Shaping a minibinder against RecF

An arginine on a helix of our target meets the starting binder with both charge and bulk: a glutamate pairs with its tip while aromatic rings lie against it. The target is the DNA replication and repair protein RecF from Bacteroidales, possibly just one domain of it.

The target sequence: MPTLSKIVVKDFRNIEFQELCFSPNVNCISGNNGEGKTNLLDAVYYLSMTKSAFPSPDRSNWRYGSQGFTIGGTYRMENGLESRFSLKCGADGKQMVRDDKTIEKLSSHIGTLPVVMVSPADGSLVSESGDDRRRLCNAVLSQMDAEYLAAVQSYNRLLAQRNRILKDLPDTALLEILDLQMEKAAGLIFEARNKYAAQMEPVVAQYYKLISGGRETVGLSYRSELSQASLGELFARNRERDIQLRYTSSGIQRDDFVFTMDGHPILRAGSQGQQKSFLVALKFAQYEIMKSAYGFAPMLLLDDVFDKLDLSRISNLIGMVAGSDFGQIFITDTDEKRLRSIVDRITSDRAYFNAVGGQFTRI

The starting binder, 79 residues long: SDEEEELARLLLDRIDRFYGRHFGDFFDDWDSEFYGDDSDDDSDDEFDRRENSFDEESYQEFLRDLKELLAELRRRRRR

Predicted starting complex, target first:
């Protein structure tokens, strides 16, 4: 599996310049909130996904007063050879270089350095809006399935084109041409999202029981208009309506994933602790699904994961997912003693760091 | 027909050239968060910025090209 041995971060959020060497197994970062723990994990995420784990423009992540940021990483790849990746973001845009060769399409890098992030920001996944739930699905499937990523890119481009045409040139023959192309992409997306939800539900339920110890039954299902009719049928049925509305009213952009507890939406049925337990279970299920798809474990980034959870249960869970095919894990917490008491029981191959003002010291 | 399929291909190619010239790598991202007018507005800011940047003359030429291809397509369908 790809293992991050060294990172170099320049002008990224509160990090002016840092160069760190990591354990191939477990890396623990302690420090007070606001000192840069999350920023370091997000820099690692950027190397994998070319964007922040947290929805924000790349420009908002420049260190205040800088001209952009650079994140470099040295990885030991699955074949045992080293590769060096560098992501630069500045006024001229965003560029990634692998071993001194520019990557022409950033999307071709997705899936090269598999990653899962568990974060307090995951709370947005239980919100009324399905936007973050669709984004999460895309993040996972785009890493594992290049055909899925291509289909999503094509669909989004065609949707933009369709909406413009509905506004400026609502010609039926033109719409029919676009609709055929969109139907092809949507079919691939729909089938992949169906499989994703079906694979995820039993695994989420398993991890939820381990994390929470509760007897309640959790569920995950996929909601799509395409379960009722093909996109082509929906577009034909709604063509006059879409022309009058001047936008596209149907399609996979309206898909959602429904999280339930005892058959009820978890937003309304679950306590804050139950919701957090579910979201952590969701992310560990994604880790498991990705591990199965790759044949090795993705990198696991655990940001402030111990807060508001049963410490014993989450500690056992971390030990379990690290146990058989040990992947590289990064863990943050405010309390160094808590980190040591947990991680020392898991492995002797670990490193500890302290974060102060965007600087990180091995301790 | 083969002629209709070729005209459809030409229409799609013209649309792709215009959007490629003006949106470049926007749709290359795994997280291109465009969902149109029917969703929350927080995902569309970069798309809106790029869309507002294109030249009006270039856009009118694009529309003229589409109209010409559509007129040819309609003519062929009547044969």
């Amino acid at each position: 599996m790809p293992t991050l041995s060294k990172i170099v971060v320049k002008d990224f959020r509160n990090i002016e310049f840092q160069e760190l060497c990591f354990s191939p197994n477990v890396n623990c970062i302690s420090g007070n909130n606001g000192e840069g723990k999350t920023n370091l994990l997000d820099a690692v995420y950027y190397l994998s996904m070319t964007k922040s784990a947290f929805p924000s423009p790349d420009r908002s992540n420049w260190r205040y007063g800088s001209q952009g940021f650079t994140i470099g990483g040295t990885y030991r790849m699955e074949n045992g050879l080293e590769s060096r990746f560098s992501l630069k973001c500045g006024a001229d845009g965003k560029q990634m270089v692998r071993d001194d060769k520019t990557i022409e399409k950033l999307s071709s890098h997705i899936g090269t350095l598999p990653v899962v992030m568990v974060s307090p920001a995951d709370g947005s996944l239980v919100s009324e809006s399905g936007d973050d739930r669709r984004r999460l699905c895309n993040a996972v499937l785009s890493q594992m399935d290049a055909e899925y990523l291509a289909a999503v890119q094509s669909y989004n481009r065609l949707l933009a084109q369709r909406n413009r045409i509905l506004k400026d040139l609502p010609d039926t023959a033109l719409l029919e041409i676009l609709d055929l192309q969109m139907e092809k992409a949507a079919g691939l997306i729909f089938e992949a999202r169906n499989k994703y939800a079906a694979q995820m539900e039993p695994v989420v339920a398993q991890y939820y029981k381990l994390i929470s110890g509760g007897r309640e039954t959790v569920g995950l299902s996929y909601r799509s208009e395409l379960s009722q009719a093909s996109l082509g049928e929906l577009f034909a049925r709604n063509r006059e309506r879409d022309i009058q509305l001047r936008y596209t009213s149907s399609g996979i952009q309206r898909d959602d994933f429904v999280f339930t507890m005892d058959g009820h939406p978890i937003l309304r049925a679950g306590s804050q602790g139950q919701q957090k337990s579910f979201l952590v279970a969701l992310k560990f299920a994604q880790y498991e699904i990705m591990k199965s798809a790759y044949g090795f474990a993705p990198m696991l980034l655990l940001d402030d994961v111990f807060d508001k959870l049963d410490l014993s249960r989450i500690s056992n869970l971390i030990g379990m997912v690290a146990g058989s095919d040990f992947g590289q894990i990064f863990i943050t917490d405010t309390d160094e003693k808590r980190l040591r008491s947990i991680v020392d029981r898991i492995t002797s191959d670990r490193a500890y760091f302290n974060a102060v003002g965007g600087q990180f010291t091995r301790i | 027909s083969d002629e209709e399929e070729e005209l459809a291909r030409l229409l799609l190619d013209r649309i792709d050239r215009f959007y490629g010239r003006h949106f470049g790598d926007f749709f290359d991202d795994w997280d291109s968060e465009f969902y149109g007018d029917d969703s929350d507005d927080d995902s569309d800011d970069e798309f809106d910025r790029r869309e507002n940047s294109f030249d009006e003359e270039s856009y009118q030429e694009f529309l003229r090209d589409l109209k010409e291809l559509l007129a040819e397509l309609r003519r062929r369908r009547r044969r």

Every structure here, and every verdict on whether binding rises, falls or holds, comes from computation rather than measurement. The residues we replace are always the binder's.

Our first trial puts asparagine in place of Tyr35, which rests on the target's Gln253, and glycine in place of Asp38, which grazes its Tyr247. Predicted affinity rises over the start, and this becomes the working design. Asn35 makes no lasting contact and Gly38 still only grazes, but the binder's Asp28 gains a hydrogen bond to the target's Ser107 backbone. Perhaps the loop settles more comfortably.

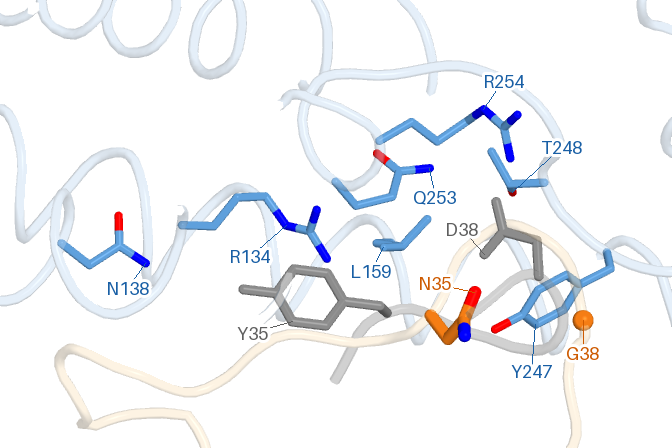
Asn35 and Gly38 near the target's Tyr247 and Gln253, with old side chains gray, new ones orange and target residues blue. These views use one predicted model apiece and draw its polar contacts as dashes; some don't hold up in repeat predictions, and the text doesn't count them.

Next comes lysine in place of Tyr19, which lies on the target's Ala160 and Gln161, with isoleucine in place of Asp31, salt-bridged to its Lys51 and Arg135. The result is presumably far inferior to the working design, and we discard it. No reliable pose emerges; losing either the ring or the charge pairing could be responsible.

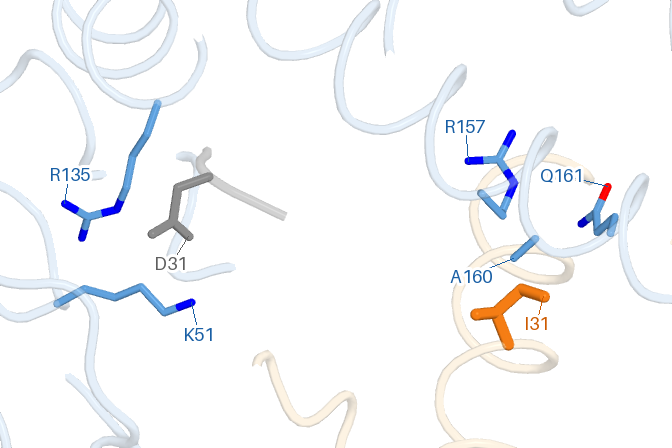
Isoleucine in place of Asp31, overlaid on the earlier pose by the target's Lys51 and Arg135.

Now take asparagine in place of Asp41, near the target's like-charged Asp131, and phenylalanine in place of Glu51, the partner of that arginine, Arg164. Modelled binding improves, and we keep both. Asn41 has no steady partner, while Phe51 and the binder's Phe47 lie against Arg164. Relieved repulsion, or rings covering the arginine's long side chain, may outweigh the lost salt bridge.

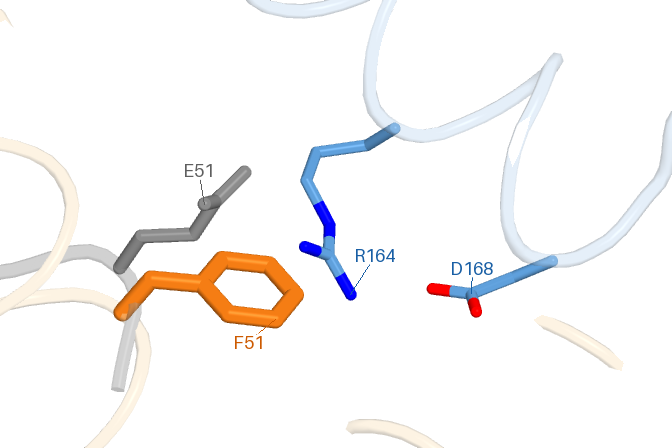
Phenylalanine in place of Glu51, with the target's Arg164 and Asp168.

We then try asparagine in place of Phe27, which covers the target's Asn156, Arg157 and Ala160, and alanine in place of Gly36, which brushes its Asn163 and Tyr247. The predicted interaction is badly undermined, so neither stays. There is no trustworthy pose to inspect, but a small polar group may cover that helix poorly, or the loop may need glycine's flexibility.

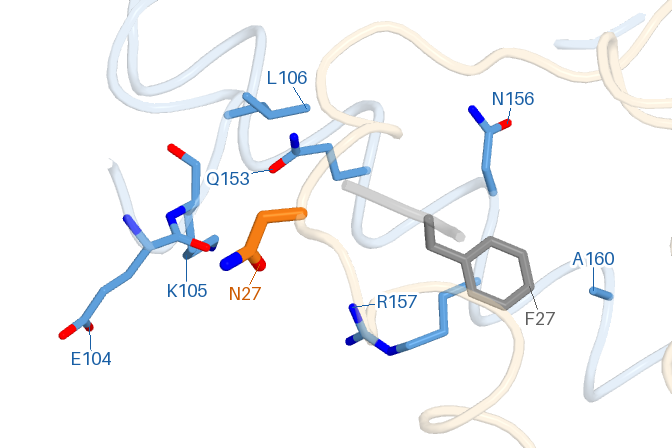
Asparagine in place of Phe27, overlaid on the earlier pose by the target's Asn156, Arg157 and Ala160.

Consider arginine in place of Ile15, which touches the target's Gln161, and tyrosine in place of Phe47, which sits on its Ala160 and Arg164. Versus the working design, this is probably a much weaker binder, and we drop it. The model cannot place it with confidence. Both replacements bring polar groups into packed positions, which may be costly.

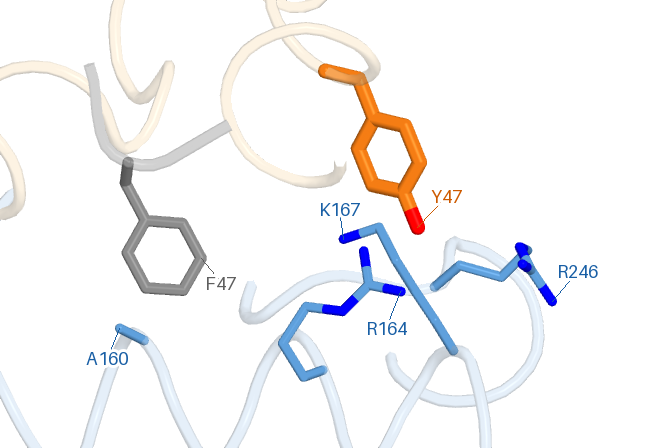
Tyrosine in place of Phe47, overlaid on the earlier pose by the target's Ala160 and Arg164.

The next trial has asparagine in place of Asp29, serine in place of Asp42 and tyrosine in place of Phe51. The old residues respectively pair with the target's Lys51, skim Pro57 and lean on Arg164. Computed affinity falls, and the working design stands. Tyr51 adds a hydrogen bond to the target's Asp168 and the Asn29 backbone bonds to its Gln153, but Ser42 has no steady contact. The lost bridge to Lys51 is one possible cost.

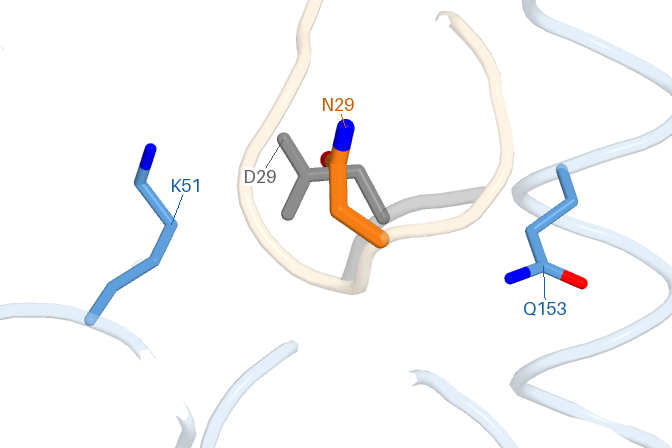
Asparagine in place of Asp29, with the target's Lys51 and Gln153.

Now we put isoleucine in place of Glu33, salt-bridged to the target's Arg134, and tryptophan in place of Phe51, on its Arg164. The variant is presumably inferior, and is set aside. Trp51 still meets Arg164, but the pose shifts, with Ile33 against the target's Asn138, Leu149, Val152 and Gln153. The binder's Asp28 loses its side-chain hydrogen bonds to the target's Leu106 and Ser107, which may outweigh the new packing.

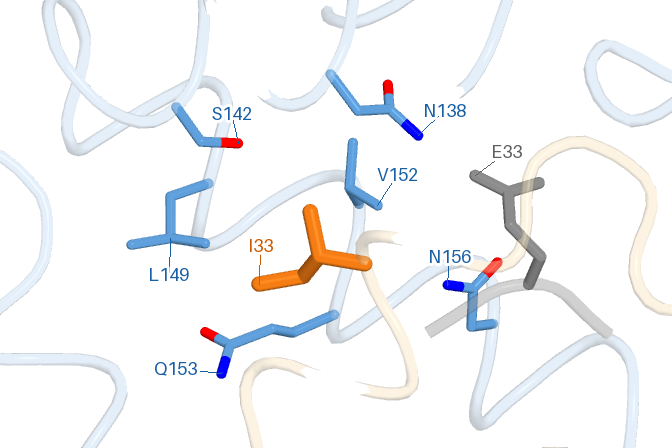
Isoleucine in place of Glu33 by the target's Asn138 and Leu149, with the old binder overlaid on the new pose.

Then comes leucine in place of Ile15, on the target's Gln161, and valine in place of Ser32, whose backbone bonds to its Asn156. Predicted binding improves, and both enter the working design. Leu15 also reaches the target's Leu178, while Val32 keeps the backbone bond and nestles against Asn156. Each plausibly adds buried surface.

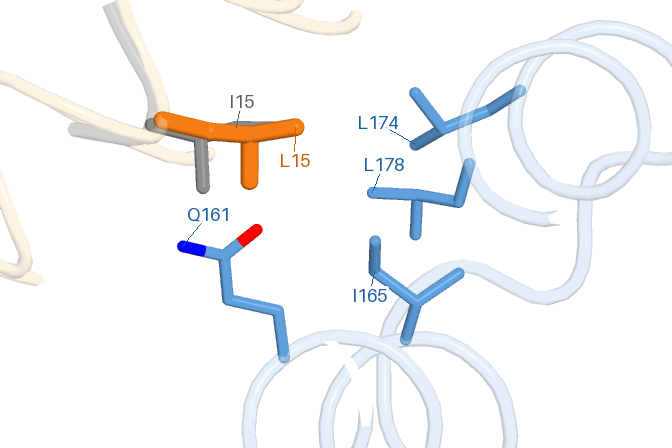
Leucine in place of Ile15, with the target's Gln161 and Leu178.

Here we have leucine in place of Phe27, alanine in place of Asp29 and valine in place of Phe34. The rings cover the target's helix from Asn156 to Ala160, and the aspartate pairs with its Lys51. The modelled interaction is about as strong as before, and we keep the working design. Leu27 retains the target's Arg157 and Ala160, Val34 keeps its predecessor's partners, and Ala29 hardly reaches Lys51. Smaller nonpolar groups apparently suffice, though extra packing along the binder's first helix may offset losses.

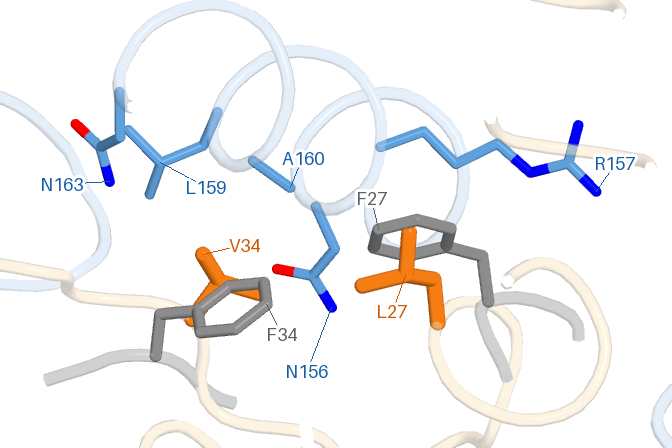
Leu27 and Val34 in place of phenylalanines, by the target's Asn156, Arg157, Leu159 and Ala160.

Next, leucine goes in place of Val32, methionine in place of Phe51 and glycine in place of Leu70. The first two touch the target's Asn156 and Arg164; Leu70 sits on its Leu169, Asp171 and Leu174. This is probably the weaker binder, and we leave it. Leu32 and Met51 keep those partners, but Gly70 barely makes contact. Glycine likely leaves a gap and may loosen the binder's third helix.

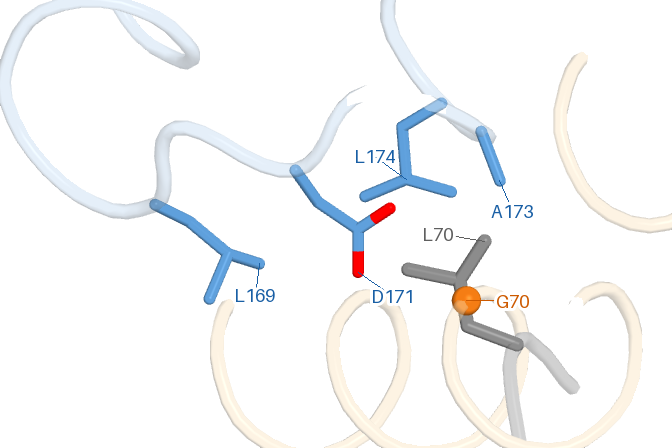
Glycine in place of Leu70, with the target's Leu169, Asp171 and Leu174.

Now take alanine in place of Leu15, alanine in place of Asp28 and phenylalanine in place of Leu63. Leu15 touches the target's Gln161 and Leu178, Asp28 bonds to its Leu106 and Ser107, and Leu63 meets its Leu169. Predicted affinity drops sharply, and none is kept. Ala15 scarcely touches, Ala28 retains only a backbone bond to the target's Gln153, and Phe63 lies on its Asp168. Stripping packing and hydrogen bonds together is the likely cost.

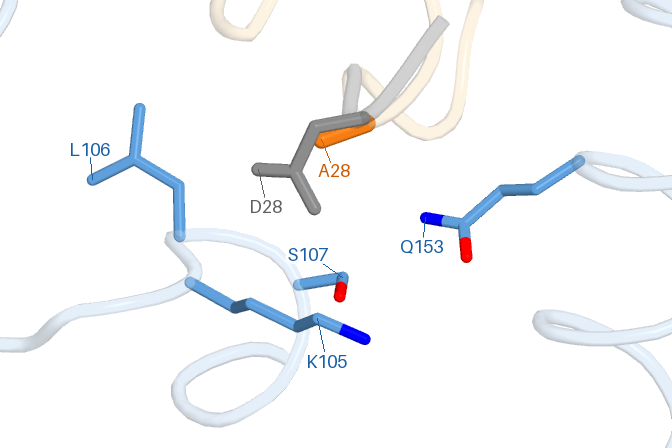
Alanine in place of Asp28, with the target's Leu106, Ser107 and Gln153.

We turn to valine in place of Glu33, paired with the target's Arg134 but near its Asp131, and proline in place of Arg74, paired with its Asp171. The variant is presumably on par with the working design, which stays. Val33 leans on the target's Arg134 and Arg135, and Pro74 has no steady contact. Neither old salt bridge seems essential, perhaps because removing Glu33 also eases repulsion.

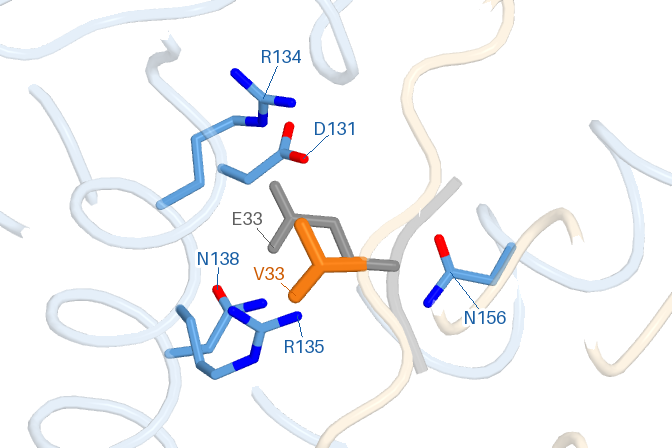
Valine in place of Glu33, with the target's Asp131, Arg134 and Arg135.

Another trial puts phenylalanine in place of Leu63 and isoleucine in place of Leu70, both of which rest on the target's Leu169. Computed binding worsens, and both leucines remain. Ile70 keeps the same partners, while Phe63 adds the target's Asp168 and the binder's Tyr59 stops packing there. Crowding is possible, but the contacts explain little.

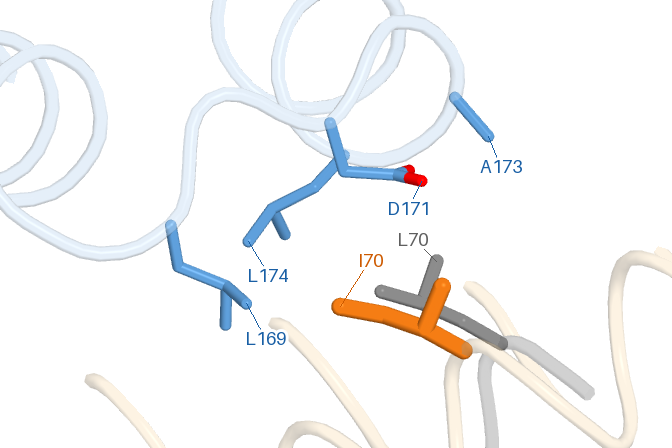
Isoleucine in place of Leu70, with the target's Leu169, Asp171 and Leu174.

Now consider glutamine in place of Glu33, leucine in place of Phe34 and tyrosine in place of Arg74. The old residues respectively pair with the target's Arg134, cover Asn156, Leu159 and Ala160, and pair with Asp171. The predicted interaction is reinforced, and we adopt all three. Gln33 hydrogen-bonds to the target's Arg134 and Asp131 backbone, and Leu34 keeps its Asn156 and Ala160. Tyr74 bonds to the target's Asp171 and packs there and on Ala173. Neutral groups may preserve polar contacts while easing repulsion or adding coverage.

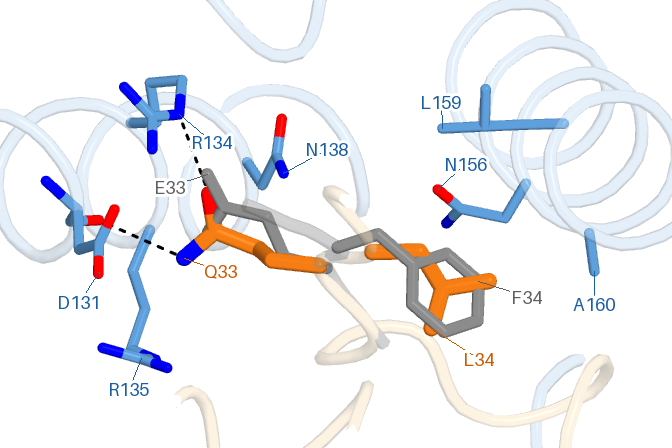
Gln33 and Leu34 in place of glutamate and phenylalanine, by the target's Asp131, Arg134, Asn156 and Ala160.

That variant is the best overall, with a confidently modelled interface and far better predicted binding than the start.

Its sequence: SDEEEELARLLLDRLDRFYGRHFGDFFDDWDVQLNGDGSDNDSDDEFDRRFNSFDEESYQEFLRDLKELLAELYRRRRR

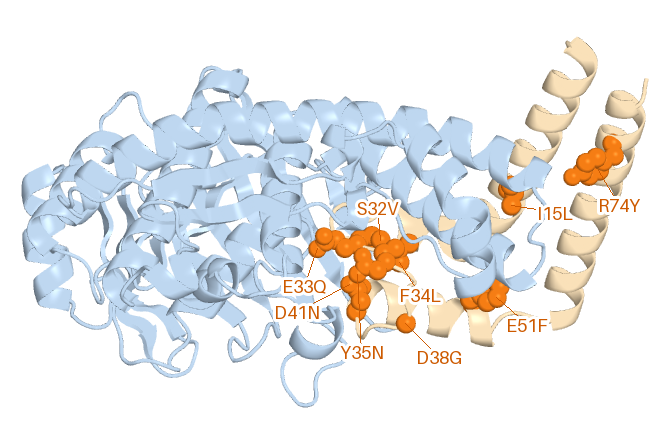
The final complex, with the target pale blue, the binder pale orange and changed side chains as orange spheres.

So what does this target want? Since replacements came in groups, each preference is an inference. The predictions favor nonpolar side chains at binder positions 15, 27, 32 and 34, along the target's helix from Asn156 to Ile165, and phenylalanines at 47 and 51 against its Arg164. They favor leucines at 63 and 70 near the target's Leu169, and tyrosine at 74 by its Asp171.

Among the binder's polar contacts, they favor Asp28 for the target's Leu106 and Ser107, Asp31 for its Lys51 and Arg135, and neutral Gln33 and Asn41 near its Asp131. The binder's Trp30, never varied, stays on the target's Met49 and Ile110. They argue against putting charged or polar groups at packed positions 15, 19, 27 and 47, cutting back the leucines at 15 and 70, or enlarging position 63.